# Editing a minibinder against an exonuclease domain-containing protein

The target, an exonuclease domain-containing protein from the Bacteroidota/Chlorobiota group: MSGKPYFLVIDFEATCWEGESQADQRADQEMIEIGCVVVDKDSTDILNKFSSFVRPVRYPLLSDYCSALTGITQTDVDTAPTFPYALGMMVDQLGNPLDYLFCSWGEFDRYLLRSACRYHRVPYPFDDGHLDLKPLFSEQVSGRNVPMQRALDMLGIPYKGQLHRALDDAQHIALILKEMLA

The starting binder, 64 residues long: SLAERLAALRARHFELGRQKLRAMLDGDSEAQRARIASLARQIGEVKEEIFEVEEEMKRERRRQ

Predicted structure:
């Protein structure tokens, strides 16, 4: 955790199905979009961005619920790289993933990344460090875990972009991180 | 006023949280662990004060 020059703020979108609990469905969920931003640890400036759609292989047809929630179409995922190639493109842009502290809003993104790496038999790119901003924001501000949108509201930060799109969400999580460090 | 005190306590809570997050990011030495523990105690104390002020504000509203 310490000594890393950058945060990598990541948000993933995943396949999902209406009427299923998170516990029941997460074993079957596959990544369909990566969005991340590089944040300088000292200045908190956004230095770089990456996004990609990801083609799911176990359950390649998106539910109507998933498409409505995310705005991601079947064509978007059908023309996308598979997870190993999408991850490889991200890692190539980063250079050395160990220079980055993986940050997310909640634990699901870390679970999903580890699950995808295990399924596709590719190395997990980060060390064991992870900064989950949701409980940290609870401790510093809200008193309880809150969704990202509520945290933005509490900080007076308007949402600009398309909700439930990975890069737009990652950019707003980075704004929350900047306020938490200011 | 109770409202002014609450705003001040919330500002202090936010600042202590910022300091703790910064300390967590700077390392895991014995000194940093001690600083993190001290900040966690101060956060707990300010959260208790916030709770007490909020309860008193609720009681005052009921008297009016």
């Amino acid at each position: 955790m310490s000594g890393k020059p950058y945060f990598l703020v990541i948000d993933f979108e995943a396949t999902c199905w209406e009427g299923e609990s998170q516990a029941d469905q997460r074993a079957d969920q596959e990544m369909i979009e990566i969005g991340c931003v590089v944040v300088d640890k000292d200045s908190t400036d956004i230095l770089n961005k990456f996004s990609s759609f990801v083609r799911p292989v176990r359950y390649p047809l998106l539910s109507d619920y998933c498409s409505a929630l995310t705005g991601i179409t079947q064509t978007d995922v059908d023309t996308a790289p598979t997870f190993p190639y999408a991850l490889g493109m991200m890692v190539d842009q980063l250079g050395n993933p160990l220079d980055y502290l993986f940050c997310s809003w909640g634990e699901f993104d870390r679970y999903l990344l580890r699950s995808a790496c295990r399924y596709h038999r590719v190395p997990y790119p980060f060390d064991d460090g992870h900064l989950d901003l949701k409980p940290l924001f609870s401790e510093q501000v809200s008193g309880r875990n809150v969704p990202m949108q509520r945290a933005l509201d509490m900080l007076g930060i308007p949402y600009k972009g398309q909700l439930h799109r990975a890069l737009d969400d990652a950019q707003h999580i980075a704004l929350i991180l900047k306020e938490m460090l200011a | 006023s109770l409202a002014e005190r609450l705003a001040a306590l919330r500002a202090r809570h936010f600042e202590l949280g910022r300091q703790k997050l910064r300390a967590m990011l700077d390392g895991d030495s014995e000194a940093q662990r001690a600083r993190i523990a001290s900040l966690a105690r101060q956060i707990g104390e300010v959260k208790e004060e916030i709770f007490e002020v909020e309860e008193e504000m609720k009681r005052e509203r009921r008297r009016q």

The binder's first helix lies across a site combining hydrophobic target residues, including Phe7, Leu131, Leu136, Met180 and Leu181, with the target's polar Lys41, Glu139 and Gln140. All structures and binding outcomes here are predictions, with no experiment behind them. Each step edits the current lead, the best binder so far.

## Phenylalanine 14 to isoleucine, leucine 25 to phenylalanine

Is this variant worth pursuing? No, it is predicted to bind far worse. Binder Phe14 rests against target Gln140 and Val141, and binder Leu25 against target Phe7. With one shrunk and the other enlarged, no reliable pose emerges, so we cannot apportion blame.

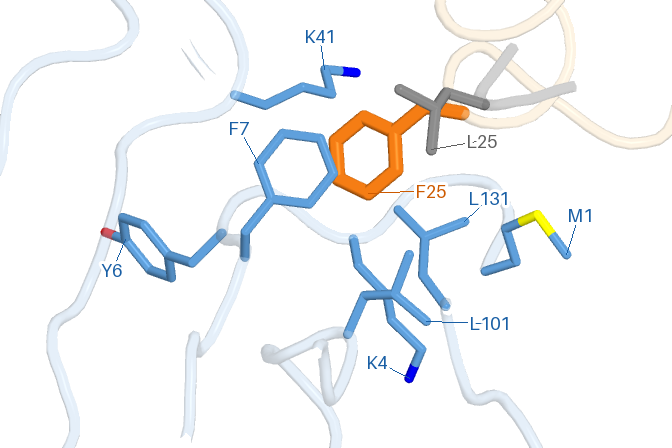
Leucine 25 to phenylalanine, with the old side chain gray, the new one orange, and target residues including Phe7 and Lys41 blue. Each close-up shows one of several predicted models, with close polar atoms joined by dashes; the discussion ignores those that don't recur across predictions.

## Phenylalanine 14 to tryptophan, arginine 22 to tryptophan

Where does this pair belong: stronger, weaker or unchanged? Stronger, by prediction. Binder Trp14 keeps the phenylalanine's contacts and also reaches target Phe137, Leu155, Glu179 and Met180. Binder Trp22 retains the arginine's packing and hydrogen bond with target Leu181 and adds target Lys41.

The broad rings plausibly bury more nonpolar surface, though we cannot credit either alone. Both edits carry forward.

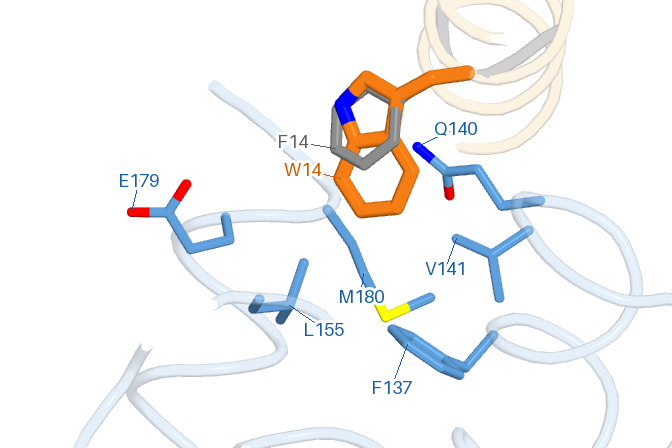
Phenylalanine 14 to tryptophan, among target Phe137, Val141, Leu155 and Met180.

## Histidine 13 to asparagine, glycine 17 to valine

Is this a stronger binder than the current lead? No, it is modelled as weaker. Binder Asn13 keeps the hydrogen bond to target Glu139's backbone but loses the histidine's packing against target Gln140. Binder Val17 presses on target Leu136 and Gln140, where glycine hardly made contact. Meanwhile, binder Trp14 and Arg18 lose contacts, so the added bulk may shift the helix.

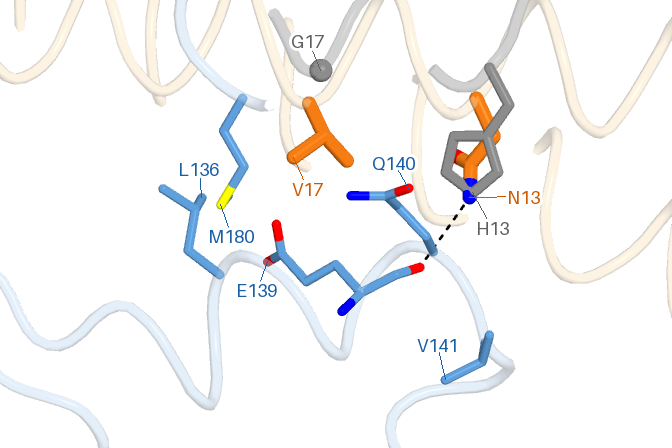
Histidine 13 to asparagine and glycine 17 to valine, near target Leu136, Glu139 and Gln140.

## Leucine 21 to valine, leucine 25 to arginine

Do these edits make the binder stickier? No, we expect it to be far less sticky. The leucines cover target Phe7, Leu131, Met180 and Leu181, and the variant has no dependable pose. Shortening one side chain and charging the other probably suits this greasy patch poorly.

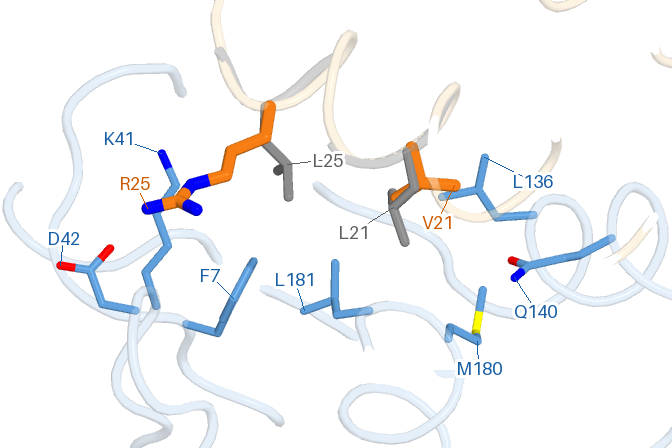
Leucine 21 to valine and leucine 25 to arginine, overlaid on the earlier pose near target Phe7 and Leu181.

## Tryptophan 14 to asparagine, arginine 18 to histidine

Suppose someone calls this a better binder: do you agree? The prediction disagrees; it binds worse. Binder Asn14 trades extensive ring packing for a hydrogen bond to target Gln140's backbone. Binder His18 likewise bonds to the backbone of target Leu181 and Ala182, where arginine packed. These polar contacts seem a poor substitute for buried surface.

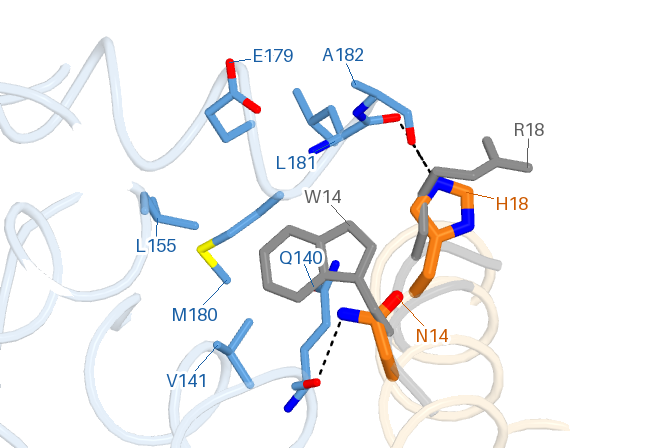
Tryptophan 14 to asparagine and arginine 18 to histidine, near target Gln140, Leu181 and Ala182.

## Arginine 18 to tyrosine, aspartate 26 to leucine

Should we pursue this one? No, computed binding is far worse. Binder Arg18 lies along target Leu181 and Ala182, while binder Asp26 only grazes target Ser2. The variant cannot be placed with confidence, leaving no new contacts to explain the loss.

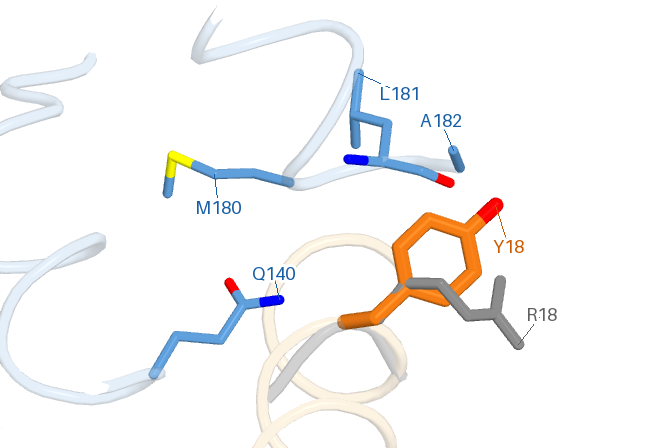
Arginine 18 to tyrosine, overlaid on the earlier pose beside target Leu181 and Ala182.

## Lysine 20 to glutamate, aspartate 26 to asparagine

Stronger, weaker or no change? Weaker, the prediction says. Binder position 20 loses its salt bridge to target Glu139, which pairs with binder Lys47 instead, and binder Trp14 loses its backbone hydrogen bond. Binder Asn26 remains peripheral. Placing a negative charge near the target's glutamate may be the cost.

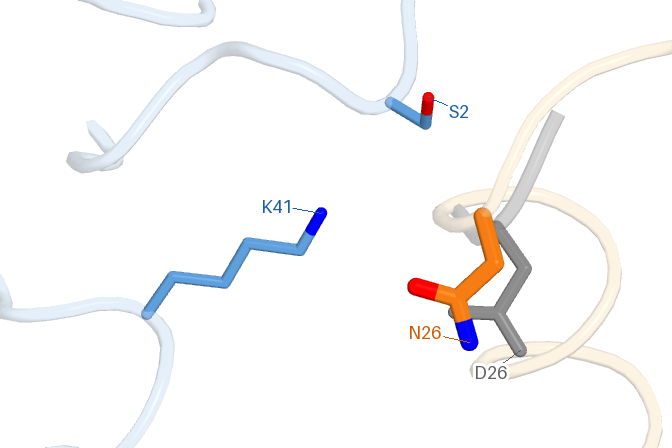
Aspartate 26 to asparagine, near target Ser2 and Lys41.

## Histidine 13 to asparagine, lysine 20 to arginine

Does this variant bind more strongly than the current lead? Yes, it is predicted to be far stronger. Binder Asn13 bonds to the backbone of both target Glu139 and Gln140, where histidine bonded only to the first. Binder Arg20 gives up the salt bridge and merely brushes target Leu136, while binder Arg10 gains hydrogen bonds to the backbone of target Val141 and Ser142.

The same asparagine fared worse alongside binder Val17, so its company matters. This pair may seat the helix better, and both edits carry forward.

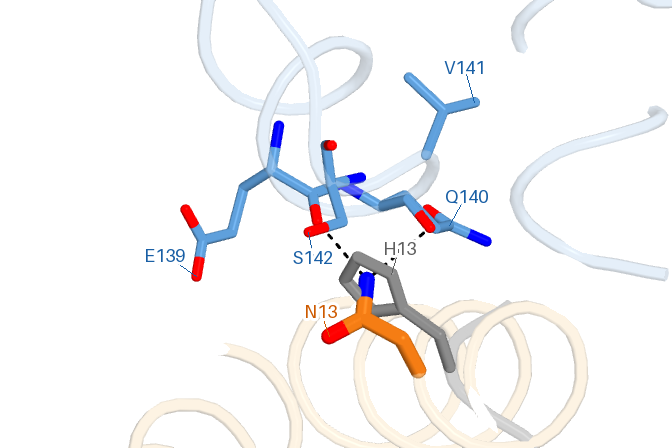
Histidine 13 to asparagine, beside target Glu139, Gln140, Val141 and Ser142.

## Arginine 18 to methionine, aspartate 26 to tryptophan

Is the binder stickier now? No, it is modelled as far less sticky. Methionine removes the charge from binder position 18, beside target Leu181 and Ala182, and tryptophan adds bulk at the interface's edge. Without a trustworthy pose, the cause stays open.

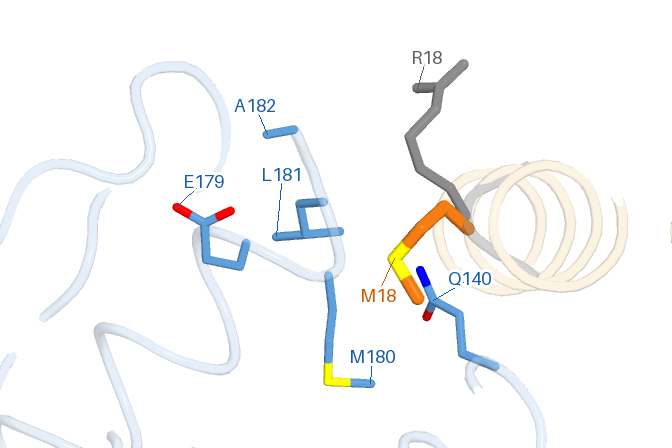
Arginine 18 to methionine, overlaid on the earlier pose near target Leu181 and Ala182.

## Leucine 21 to tyrosine, aspartate 26 to arginine

Would you agree that this pair improves binding? You should disagree: predicted binding is far worse. The pose changes, with binder Tyr21 leaving the leucine's patch for target Pro84, Gly88, Val122 and Pro123, and binder Arg26 skimming target Tyr85. Perhaps the original site cannot accommodate the ring.

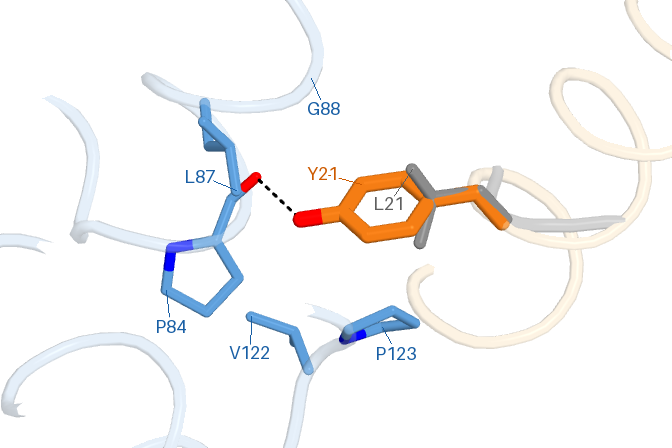
Leucine 21 to tyrosine, with the old binder overlaid on the new pose near target Pro84, Val122 and Pro123.

## Arginine 10 to glutamine, aspartate 26 to asparagine

Is this variant worth taking further? Not for binding, which is computed to be about unchanged, so the current lead stays. Binder Gln10 drops the arginine's hydrogen bonds, while binder Asn26 gains one to target Lys41. Either the effects cancel or neither matters much.

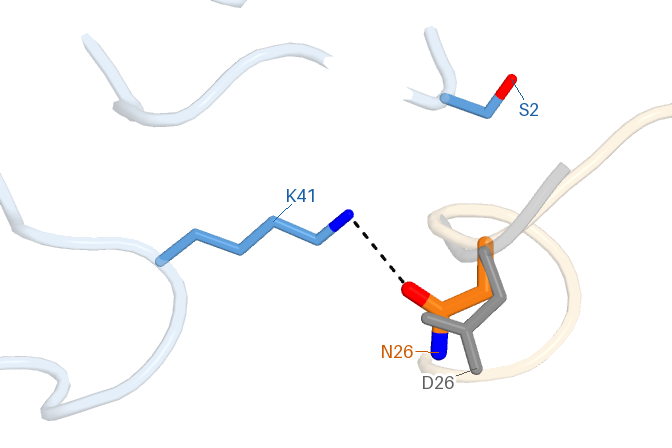
Aspartate 26 to asparagine, beside target Ser2 and Lys41.

## Leucine 21 to isoleucine, leucine 25 to tyrosine

Which bin is it: stronger, weaker or unchanged? Far weaker, by prediction. Binder Ile21 keeps target Met180 and Leu181 but loses target Leu131. Binder Tyr25 spreads beyond target Phe7 to target Lys4, Lys41 and Leu101, and bonds to nearby backbone. Those added contacts do not explain the drop; touching more need not mean fitting better.

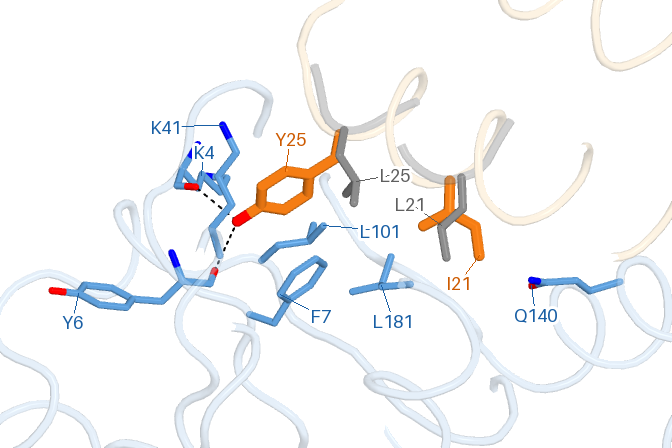
Leucine 21 to isoleucine and leucine 25 to tyrosine, near target Phe7, Leu101 and Leu181.

## Arginine 18 to threonine, methionine 24 to tyrosine

Is this stronger than the current lead? No, we expect weaker binding. Binder Thr18 hydrogen-bonds to target Gln140 and Met180 but no longer packs against target Ala182. Binder Tyr24 finds no lasting partner, whereas methionine rested on target Leu136. Lost packing may again outweigh new hydrogen bonds.

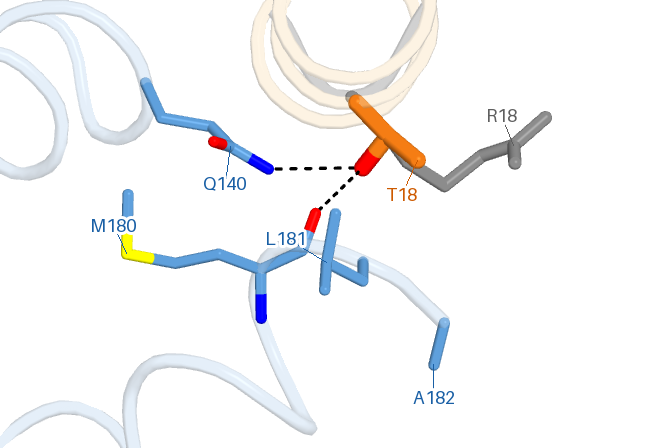
Arginine 18 to threonine, near target Gln140, Met180 and Leu181.

## Leucine 21 to isoleucine, tryptophan 22 to tyrosine

Do these edits add stickiness? No, the modelled binder is less sticky. Binder Ile21 exchanges target Leu131 for target Phe7. Binder Tyr22 also reaches that ring, and its hydrogen bond moves from the backbone of target Leu181 to that of target Lys41. Farther away, binder Arg10 loses its bonds and binder Trp14 loses target Phe137, suggesting a shifted helix.

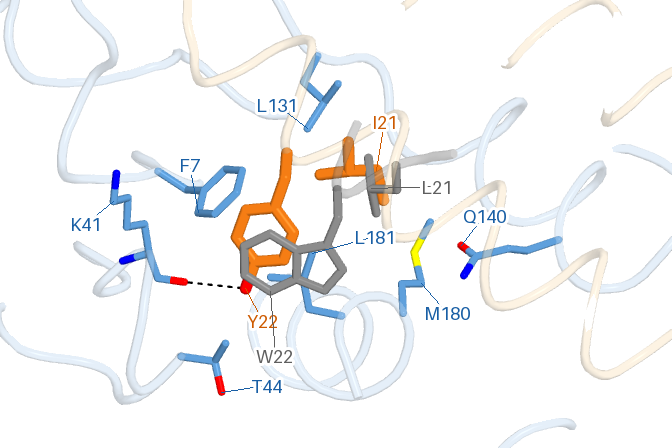
Leucine 21 to isoleucine and tryptophan 22 to tyrosine, near target Phe7, Lys41 and Leu131.

## Arginine 18 to isoleucine, lysine 47 to valine

This variant beats the current lead: agree or disagree? Disagree; it is predicted to bind far worse. Binder Ile18 still meets target Leu181 and Ala182, but binder Val47, on the second helix, cannot keep the lysine's salt bridge to target Glu139. Binder Arg10 and Trp14 also lose hydrogen bonding. Removing either positive charge could contribute.

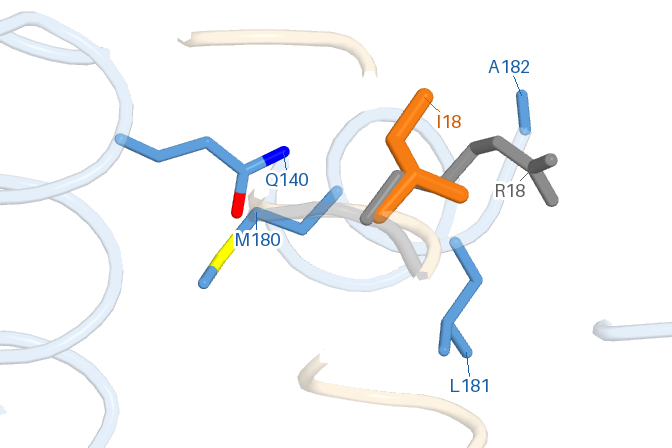
Arginine 18 to isoleucine, beside target Leu181 and Ala182.

## Leucine 25 to glutamate, aspartate 26 to asparagine

Does this pair deserve pursuit? No, computed binding is far worse, and the pose is uncertain. Binder Asn26 was tolerated alongside Gln10, so suspicion falls on the glutamate, which puts a charge where leucine covered target Phe7.

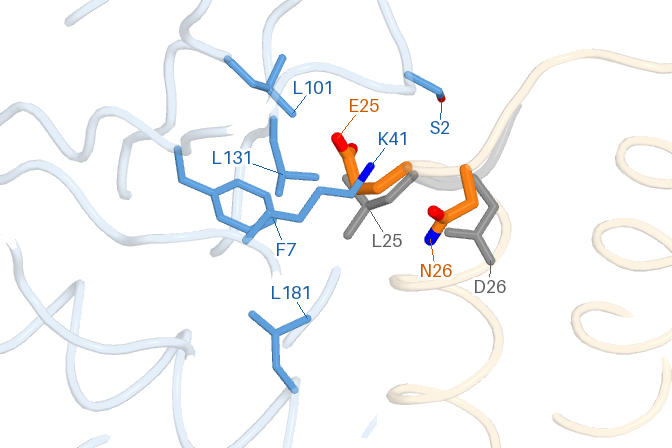
Leucine 25 to glutamate and aspartate 26 to asparagine, near target Ser2, Phe7 and Lys41.

## Arginine 10 to methionine, lysine 47 to arginine

How would you sort this step: stronger, weaker or no change? Essentially no change is predicted, and the current lead stays. Binder Met10 only brushes target Val141 and Ser142, and binder Arg47 only grazes target Glu139. The former hydrogen bonds and salt bridge thus appear dispensable, at least with position 47 still positive.

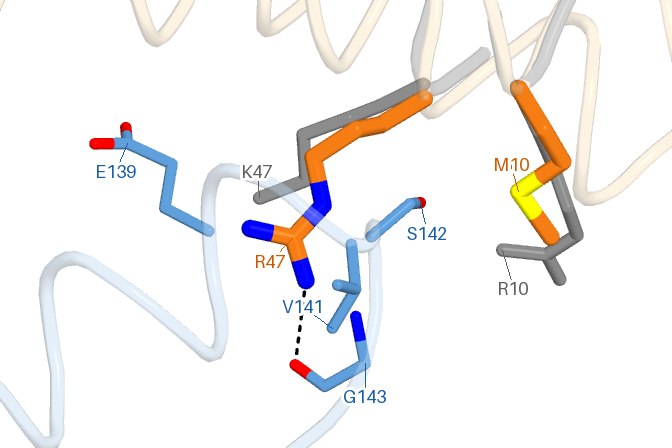
Arginine 10 to methionine and lysine 47 to arginine, near target Glu139, Val141 and Ser142.

## Arginine 10 to proline, leucine 25 to phenylalanine

Have we a stronger binder here? No, it is predicted to be far weaker. Binder Pro10 loses the arginine's hydrogen bonds and may distort the helix. Binder Phe25 keeps target Phe7 and adds packing against target Tyr6, Lys41 and Leu101, while binder Asp26 forms a salt bridge with that lysine. Either edit could be responsible, though every variant with a ring at position 25 fares badly.

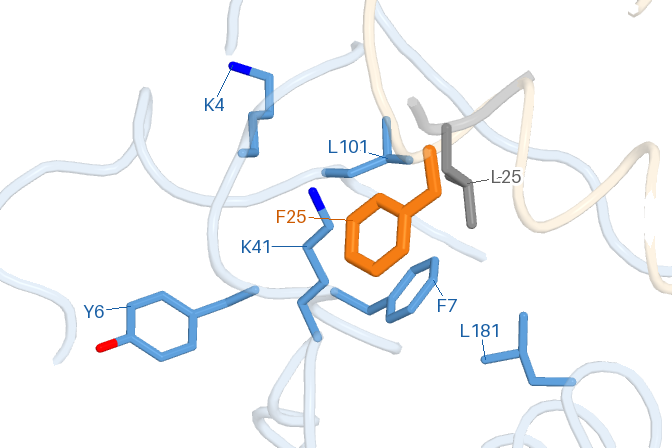
Leucine 25 to phenylalanine, among target Tyr6, Phe7, Lys41 and Leu101.

## The resulting design

The overall best carries histidine 13 to asparagine, phenylalanine 14 to tryptophan, lysine 20 to arginine and arginine 22 to tryptophan. Its interface is confidently modelled, and its predicted binding is far better than the starting binder's.

Its sequence: SLAERLAALRARNWELGRQRLWAMLDGDSEAQRARIASLARQIGEVKEEIFEVEEEMKRERRRQ

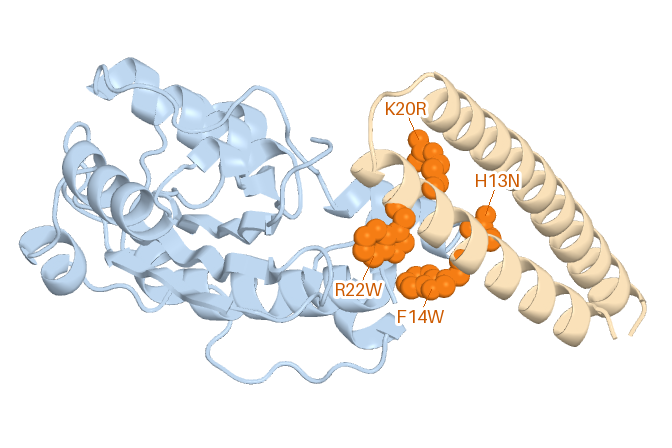
The whole complex, with the target pale blue, the binder pale orange and side chains that differ from the start as orange spheres.

## What does this target want?

The predictions favor a helix with a hydrophobic face: tryptophans at binder positions 14 and 22, leucines at 21 and 25, and methionine at 24. Together they cover the target from Phe137 and Leu155, across Met180 and Leu181, to Phe7.

Around that face, they favor binder Asn13 bonding to the target's backbone, paired with binder Arg20, along with glycine at 17, arginine at 18 and a positive residue at 47 near target Glu139. Binder position 10 appears more forgiving, accepting glutamine or methionine.

Because the edits come in pairs, each preference is an inference. Still, the predictions argue against replacing either leucine or Arg18 in the binder, putting an acid at position 20, or trading broad packing for small polar side chains.